User: The target is a bacterial response regulator: MAHIFVLDDVLDAAVLTQRILTKKGHQVTIFTDEQEALQYAMENQVDLAILDINLKKTNGINVLEKLRRADPMIRVIMLTGYPTIETARQAMRLGAADYCVKPIDKSELEQKVSAALDNQPTHGTTHPQESSP
The starting design is an antibody Fv: VH: EVQLQQSGAELVRPGASVKLSCTTSGFDITKNQIHWVKQRPEQGLEWIGRLIAGLDYVKYDPKFQGKATITVDTSSNTAYLHLSSLTSEDTAVYYCDGLDTKYYRFYWGPGTSVTVSS VL: DIVMTQSPSSLTVTTGEKVTMTCKSSQSLYNEVKNINYLTWYQQKPGQSPKLLIYWGSTRYSGVPDRFTGSGSGTDFTLSISGVQAEDLAVYYCQNYSVTSFTFGAGTKLELK

Predicted complex (target, then binder):
């Protein structure tokens, strides 16, 4: 069981995603407002965030960046109906676990979520200037 | 090289307030976290709170609600710890601890000694 | 509210011996999704700032000697020092280090004969 939130400004899309993943045994919270989602992530343990890129007031890539500042261990899937090479590159640079295109069927969503949750923590990255205080 | 520099020792009277600083270099405060930790003489470590400056967010331990206020000046890469209504219980060393969220690296400041004495 | 309990409060050992100390949490710190524990270990030598030894329960921080080993999972954690050296004289703290909780244990003081 994982703690997941879904951020999509289209409520029906968020509710559908919630229903699918709740049936798989996950705890899923939905948001249509990015500030509420960010506040939640700073105050609650979240394993995975599923973000739409085209949000009402901001780009979902900006939300990804902010989430990783609050929790460097959070997994993020970008799920978008408006894919571009630029946003895919940005998501990968910022460490998103996956970049998925809508429409996505139930079984594909379940597979992508399972794969993102099974990713091992980041390691093997050498800090350019390591210090031992 | 990352460095956290903390303000100098403070000797203050009961009932006063004090403002401690933690200035970072080689560590972008707007992209990372600053934590504050208290250590009373010959005692253990107590977490006070954390600042996520890029999200304008501070979380406090309930024990320090009303006692401590964490603020930031992002233009100077400086976090502040404000302590109010000082008592002898506030006599301690106060550390800032930087978490580099990209590399998951920890950087501790040298601490600021605060002595509350009548 | 997560309570962290360290034991023993102090240890006295001879250089070269193996030292083991424990840290217990009131709630599980294990995240089964990420396969990590939200637990850090610190060393604090007299007059110095704390120094990170172990994070995520068992991952050794860069520059920390191999003689330091973090183990355990869930609620029971152990820091072991194989072949204790004179420079290991310190107080050792565990801390729950998650997104929502950052509670320290009371510490274990290591003394040398």
């Amino acid at each position: 069981m994982a703690h997941i939130f879904v951020l999509d400004d289209v409520l029906d899309a968020a509710v559908l995603t919630q229903r699918i993943l709740t049936k798989k045994g996950h705890q899923v919270t939905i948001f249509t407002d990015e500030q509420e989602a960010l506040q939640y992530a700073m105050e609650n343990q979240v394993d995975l965030a599923i973000l739409d890129i085209n949000l009402k007031k901001t780009n979902g890539i900006n939300v990804l960046e902010k989430l990783r500042r609050a929790d460097p261990m959070i997994r993020v899937i970008m799920l978008t109906g408006y894919p571009t090479i630029e946003t895919a590159r940005q998501a990968m640079r910022l460490g998103a676990a996956d970049y998925c295109v809508k429409p996505i069927d139930k079984s594909e969503l379940e597979q992508k979520v399972s794969a993102a949750l099974d990713n091992q923590p980041t390691h093997g990255t050498t800090h350019p200037q390591e210090s031992s205080p | 090289e990352v460095q956290l520099q903390q303000s100098g020792a403070e000797l203050v009277r009961p009932g006063a307030s004090v403002k401690l600083s933690c200035t970072t270099s080689g560590f972008d405060i707007t992209k990372n976290q600053i934590h504050w930790v208290k250590q009373r003489p010959e005692q253990g470590l107590e977490w006070i709170g954390r600042l996520i400056a890029g999200l304008d967010y501070v979380k406090y331990d309930p024990k320090f609600q009303g006692k401590a206020t964490i603020t930031v000046d992002t233009s100077s890469n400086t976090a502040y710890l404000h302590l109010s209504s000082l008592t002898s219980e506030d006599t301690a060393v106060y550390y800032c601890d930087g978490l580099d969220t990209k590399y998951y690296r920890f950087y501790w400041g040298p601490g600021t000694s605060v002595t509350v004495s009548s | 509210d997560i309570v962290m309990t360290q034991s023993p409060s102090s240890l006295t050992v001879t250089t070269g011996e193996k030292v083991t100390m424990t840290c217990k949490s009131s709630q599980s710190l294990y995240n089964e999704v990420k396969n990590i524990n939200y637990l850090t270990w610190y060393q604090q030598k007299p007059g110095q700032s704390p120094k990170l030894l172990i994070y995520w329960g068992s991952t050794r921080y860069s520059g920390v000697p191999d003689r330091f080993t973090g183990s355990g999972s869930g609620t029971d954690f152990t820091l072991s020092i194989s072949g204790v050296q004179a420079e290991d004289l310190a107080v050792y703290y565990c801390q729950n280090y998650s997104v929502t909780s950052f509670t320290f244990g009371a510490g274990t003081k290591l003394e040398l004969k």
How does it sit?

Expert: Binder residues carry VH or VL, numbered sequentially along each chain; unprefixed residues are the target's. VH covers M42, E43 and the stretch from K66 to P72, and reaches the C-terminal tail. VL lies against N44, Q45, D47, D71 and M73. All structures and outcomes here are computed, and none has been tested experimentally.

User: What does VL Y38Q + VL W56V do?

Expert: VL Y38 hydrogen-bonds to Q45 and lies against it, while VL W56 covers M73 and P121. The mutant is predicted to bind far worse than the start, with no reliable docking. Removing both aromatic rings probably costs too much contact surface, though neither edit can be blamed alone.

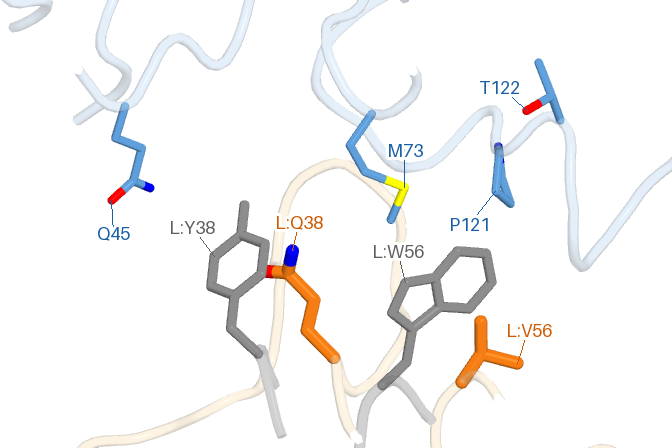
VL Y38Q and VL W56V with Q45, M73 and P121; in close-ups, old side chains are gray, new ones orange and target residues blue. Throughout, dashed lines are the polar contacts of just the one model drawn; some don't hold up in repeat predictions, and the text doesn't count them.

User: And VL V33P?

Expert: This CDR-L1 valine touches A2, D47 and L117. The mutant scores level with the start, which remains the running best. Proline keeps A2 and D47 but loses L117. VL I36 also leaves M73, while VL K34 gains a hydrogen bond to the M73 backbone, so the changes may cancel.

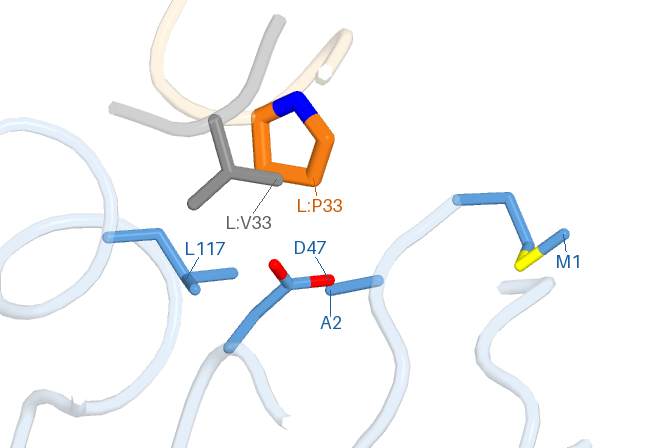
VL V33P with A2, D47 and L117.

User: What about VH R50W + VL V99Y?

Expert: VH R50 hydrogen-bonds to the M42 backbone, and VL V99 rests on D71. The pair underperforms badly in silico and yields no dependable pose. Either bulky ring might crowd the interface.

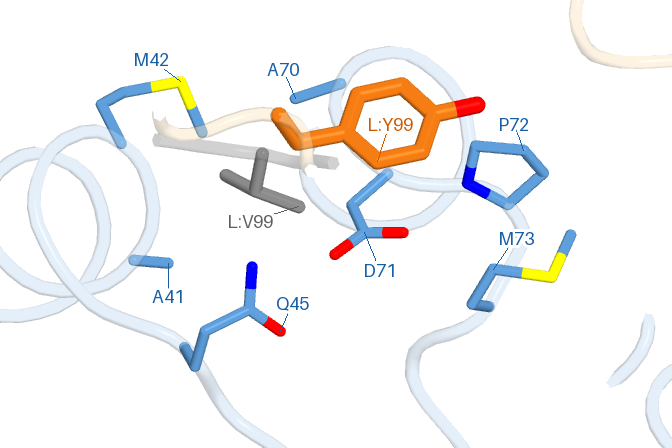
VL V99Y with M42, A70 and D71.

User: How does VH Y57V + VH T101R + VL W56L fare?

Expert: VH Y57 lies on M42 and E43, VH T101 on R69 and P72, and VL W56 on M73 and P121. This mutant is expected to be a much weaker binder, and its placement is uncertain. Lost aromatic surface or a positive charge beside R69 could be responsible.

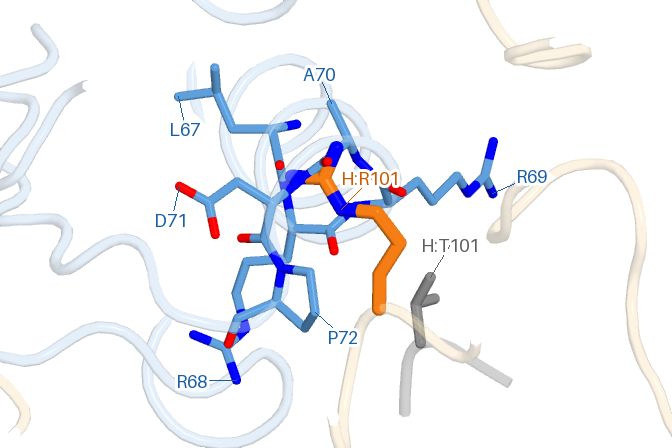
VH T101R, laid onto the earlier design's pose, with R68, R69 and P72.

User: What happens with VH T30V + VH R105L?

Expert: VH T30 only grazes R69, while VH R105 forms a salt bridge with E130. The mutant scores far below the running best. Neither new residue holds a contact, and VH I52 loses A70, although VL V99 picks up M42. Losing the salt bridge is a plausible cause, but that edit is not isolated.

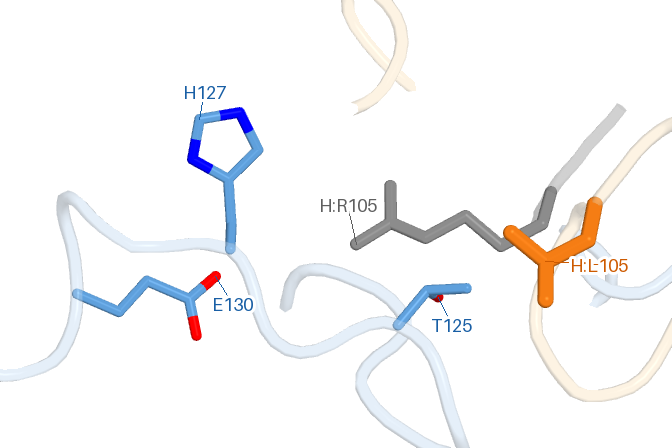
VH R105L with H127 and E130.

User: And VL N31F + VL Y38F + VL S98D?

Expert: VL N31 hydrogen-bonds to D47 and VL Y38 to Q45; VL S98 has no lasting contact. The mutant is predicted to bind much worse, without a trustworthy pose. Phenylalanine can make neither hydrogen bond, which may leave those polar target residues unpartnered.

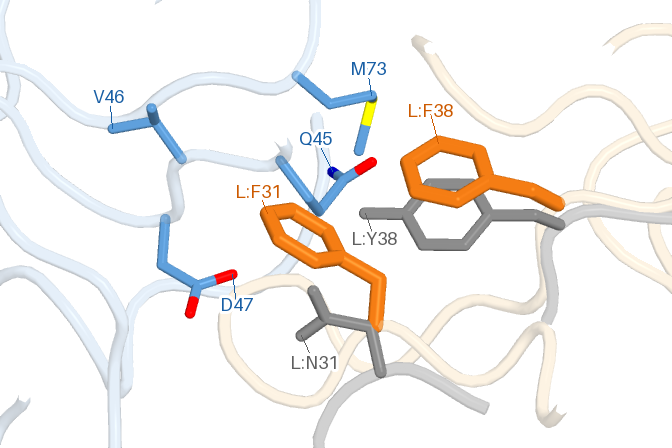
VL N31F and VL Y38F, laid onto the earlier design's pose, with Q45 and D47.

User: What about VH T101D alone?

Expert: The threonine sits in CDR-H3 against R69 and P72. The mutant underperforms by a wide margin in silico, and no convincing complex emerges. Aspartate might seem a natural partner for R69, but burying a charge against P72 could be costly. Together with the arginine mutant, this suggests the position prefers a small, neutral side chain.

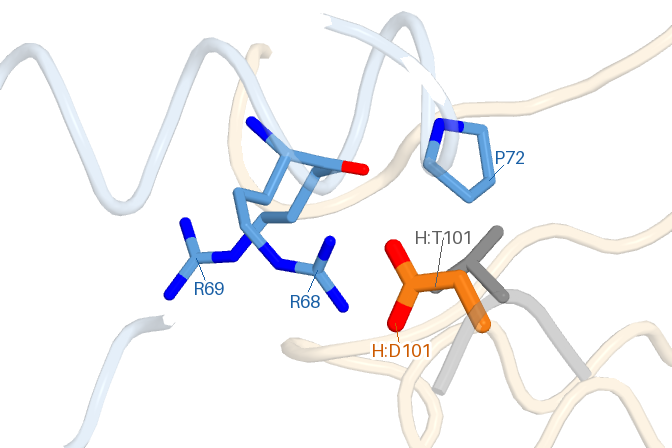
VH T101D with R68, R69 and P72.

User: What does VH K102E + VH Y103N + VL T100V do?

Expert: VH K102 has no stable contact, VH Y103 touches H127, and VL T100 touches N44. The mutant is predicted to bind better and becomes the running best. Neither new VH residue holds onto the target, but VL V100 reaches E43 as well as N44, and VH Y57 gains a hydrogen bond to E43. A closer fit around E43 may explain it, though no single edit can take the credit.

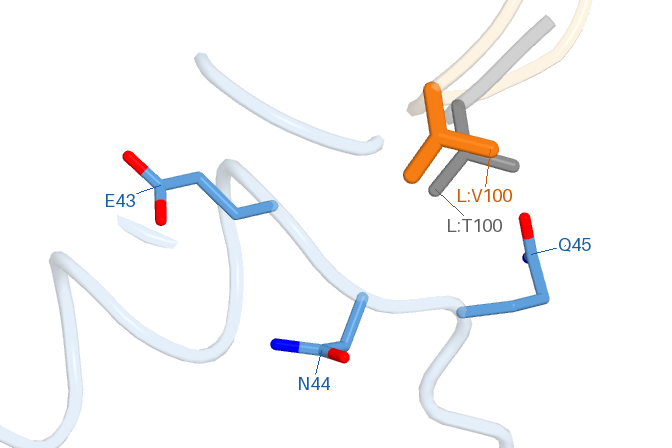
VL T100V with E43, N44 and Q45.

User: On that design, what about VL K34F?

Expert: The lysine forms a salt bridge with D47 and lies along M73. The mutant scores about the same as the running best and is not kept. Phenylalanine contacts D47, M73 and R75, while VL V100 loses E43. The added packing apparently offsets the missing salt bridge.

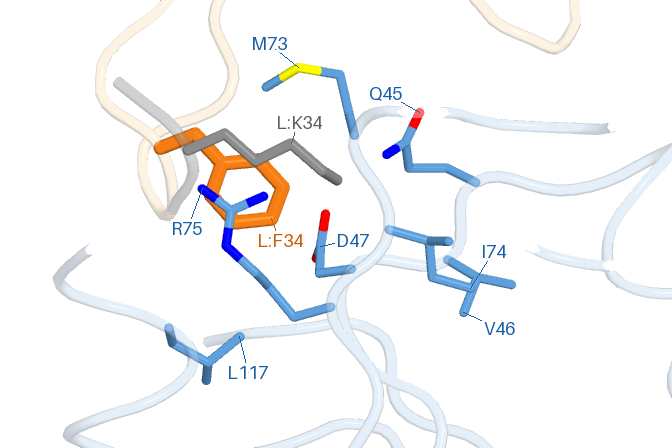
VL K34F with D47, M73 and R75.

User: And VH Y57F + VL S62R + VL V99L?

Expert: VH Y57 covers M42 and E43 and hydrogen-bonds to E43. VL S62 has no regular partner, and VL V99 touches D71. The mutant is expected to be a weaker binder. VH F57 adds Q39 but lacks the hydroxyl for E43; VL L99 keeps D71, and VL R62 finds no partner. VH L55 loses L38, VH T101 loses P72 and VL V100 loses E43. The missing hydrogen bond or the larger leucine may unsettle the fit.

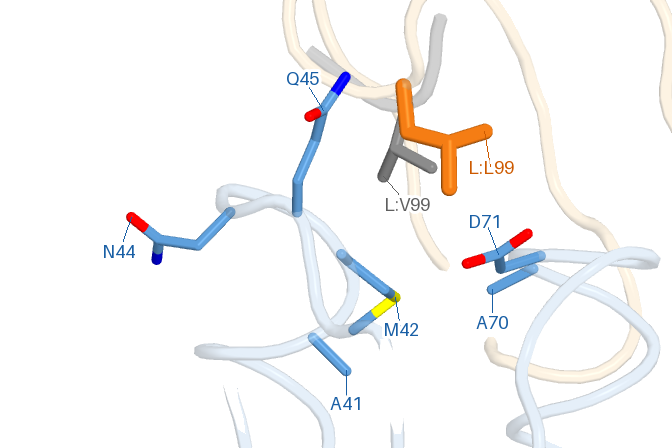
VL V99L with M42, A70 and D71.

User: What about VL Y38G?

Expert: The tyrosine provides packing and a hydrogen bond at Q45. This mutant scores below the running best. Glycine loses Q45, and contacts from VH T101 to P72 and VL V100 to E43 disappear, although VL K34 gains a bond to the M73 backbone. As a lone edit, it suggests that the tyrosine helps seat both chains.

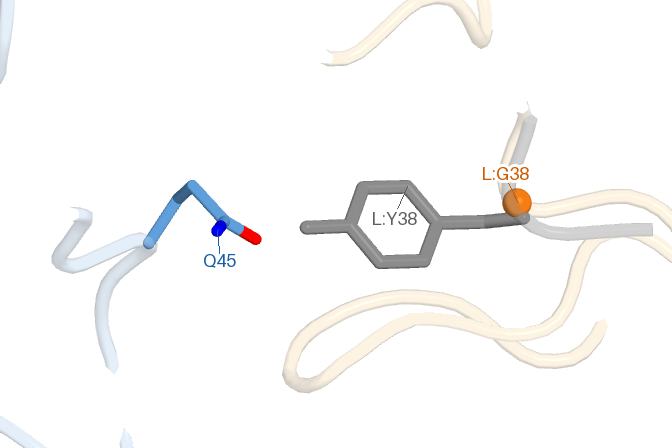
VL Y38G with Q45.

User: How does VL K34R fare?

Expert: Again, the lysine pairs with D47 and rests on M73. The mutant outperforms the running best in silico and replaces it. Arginine keeps M73, moves the salt bridge to D71 and hydrogen-bonds to the V46 backbone. Its broad guanidinium group probably links the two target loops in a way that neither lysine nor phenylalanine does.

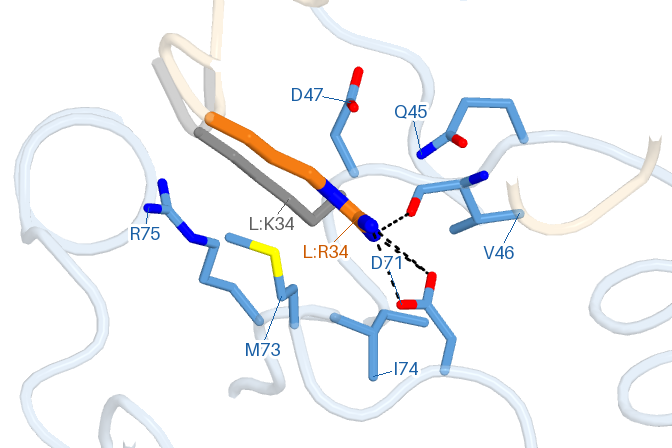
VL K34R with V46, D47, D71 and M73.

User: And VL V33F?

Expert: The valine contacts A2, D47 and L117. The mutant is predicted to bind about equally well, so valine stays. Phenylalanine keeps those partners and adds M1, and its backbone hydrogen-bonds to R75. Since proline is also neutral, this position seems tolerant of different nonpolar shapes.

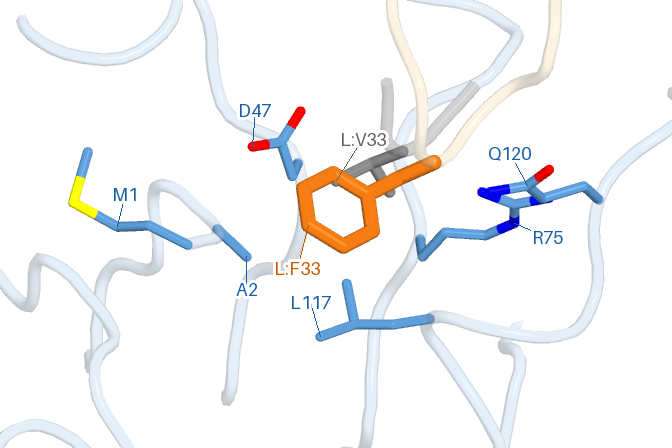
VL V33F with M1, A2, D47, R75 and L117.

User: What does VH E102T + VL Y61Q do?

Expert: In the running best, VH E102 leans on H123, and VL Y61 has no persistent contact. The mutant scores on a par and is not carried forward. VH T102 just brushes H123, VL Q61 stays unengaged, and VL V33 trades A2 for a backbone hydrogen bond to R75. The H123 contact probably contributes little.

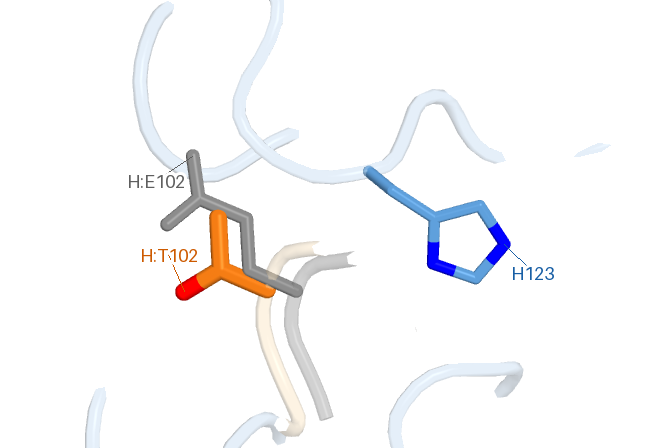
VH E102T with H123.

User: What about VH N32L + VH Y104N + VL Y38D?

Expert: VH N32 has no steady partner, VH Y104 rests on P72, and VL Y38 hydrogen-bonds to Q45. The mutant is predicted to bind worse. VH L32 stays unengaged, VH N104 touches P128 instead of P72, and VL D38 hardly reaches Q45. VL N31 loses its bond to D47, while VL V99 gains M42. Shortening either tyrosine could explain the drop.

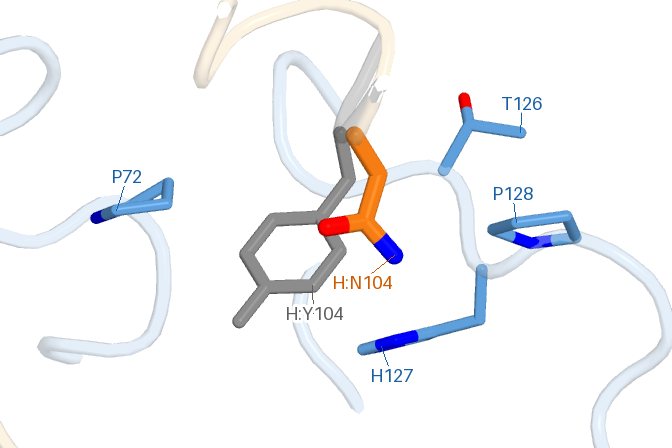
VH Y104N with P72, H127 and P128.

User: And VH N32Q + VL Y55I?

Expert: Neither VH N32 nor the framework residue VL Y55 holds a target contact. The mutant is expected to be a stronger binder and becomes the running best. The new side chains make no lasting contact either, but VH T101 now hydrogen-bonds to R69 and VH E102 forms a salt bridge with it. The effect looks indirect, perhaps through a shift of CDR-H3, and cannot be assigned to either edit.

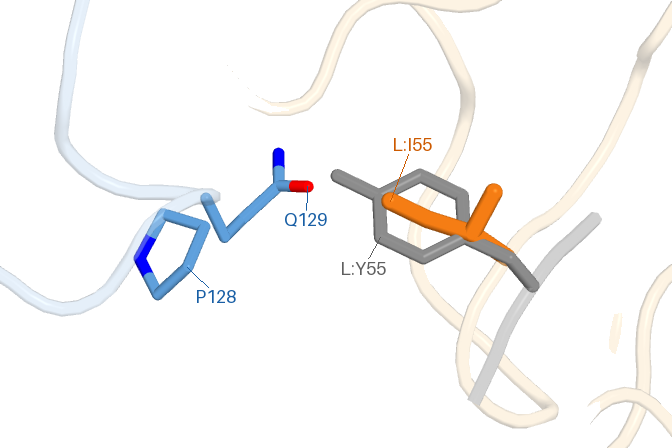
VL Y55I with P128 and Q129.

User: Which design is best overall?

Expert: That one, carrying VH N32Q + VH K102E + VH Y103N + VL K34R + VL Y55I + VL T100V. It is predicted to bind far better than the start, and its interface is modelled with confidence.
Its sequence is: VH: EVQLQQSGAELVRPGASVKLSCTTSGFDITKQQIHWVKQRPEQGLEWIGRLIAGLDYVKYDPKFQGKATITVDTSSNTAYLHLSSLTSEDTAVYYCDGLDTENYRFYWGPGTSVTVSS VL: DIVMTQSPSSLTVTTGEKVTMTCKSSQSLYNEVRNINYLTWYQQKPGQSPKLLIIWGSTRYSGVPDRFTGSGSGTDFTLSISGVQAEDLAVYYCQNYSVVSFTFGAGTKLELK

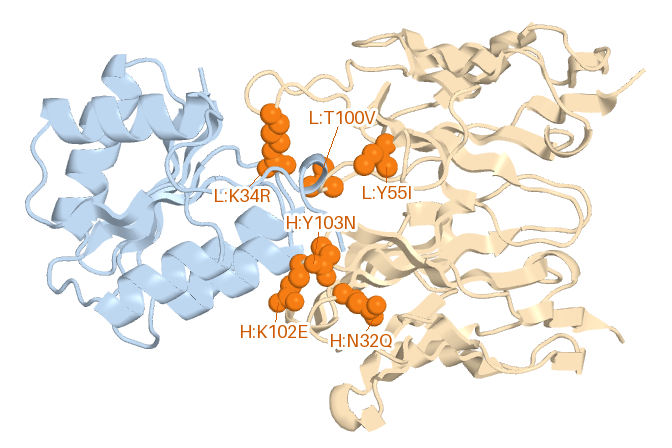
The whole final complex, with the target pale blue, the binder pale orange and side chains that differ from the start as orange spheres.

User: What does this target want from a binder?

Expert: The predictions favor gripping both the M42 to D47 and R69 to M73 stretches. Arginine at VL 34 links them through V46 and D71, and tyrosine at VL 38 serves Q45; single edits support both choices. R69 is met by a small, neutral VH T101 and an acidic VH E102, despite the like charge of VH K31 nearby, while VH Q33 bonds to the R69 and A70 backbone.

With less certainty, the predictions favor nonpolar cover for M42 from VH I52 and VH L55, tyrosine at VH 57 for E43, aromatics at VH 104 and VL 56 for P72 and M73, and compact valines at VL 99 and VL 100. VL 33 has room for variation. They argue against a charge at VH 101 and against replacing VL Y38 and, from combined edits only, against shrinking the other contacting aromatics at VH 57, VH 104 and VL 56, enlarging VL 99, or giving up VH R50, VH R105 or VL N31.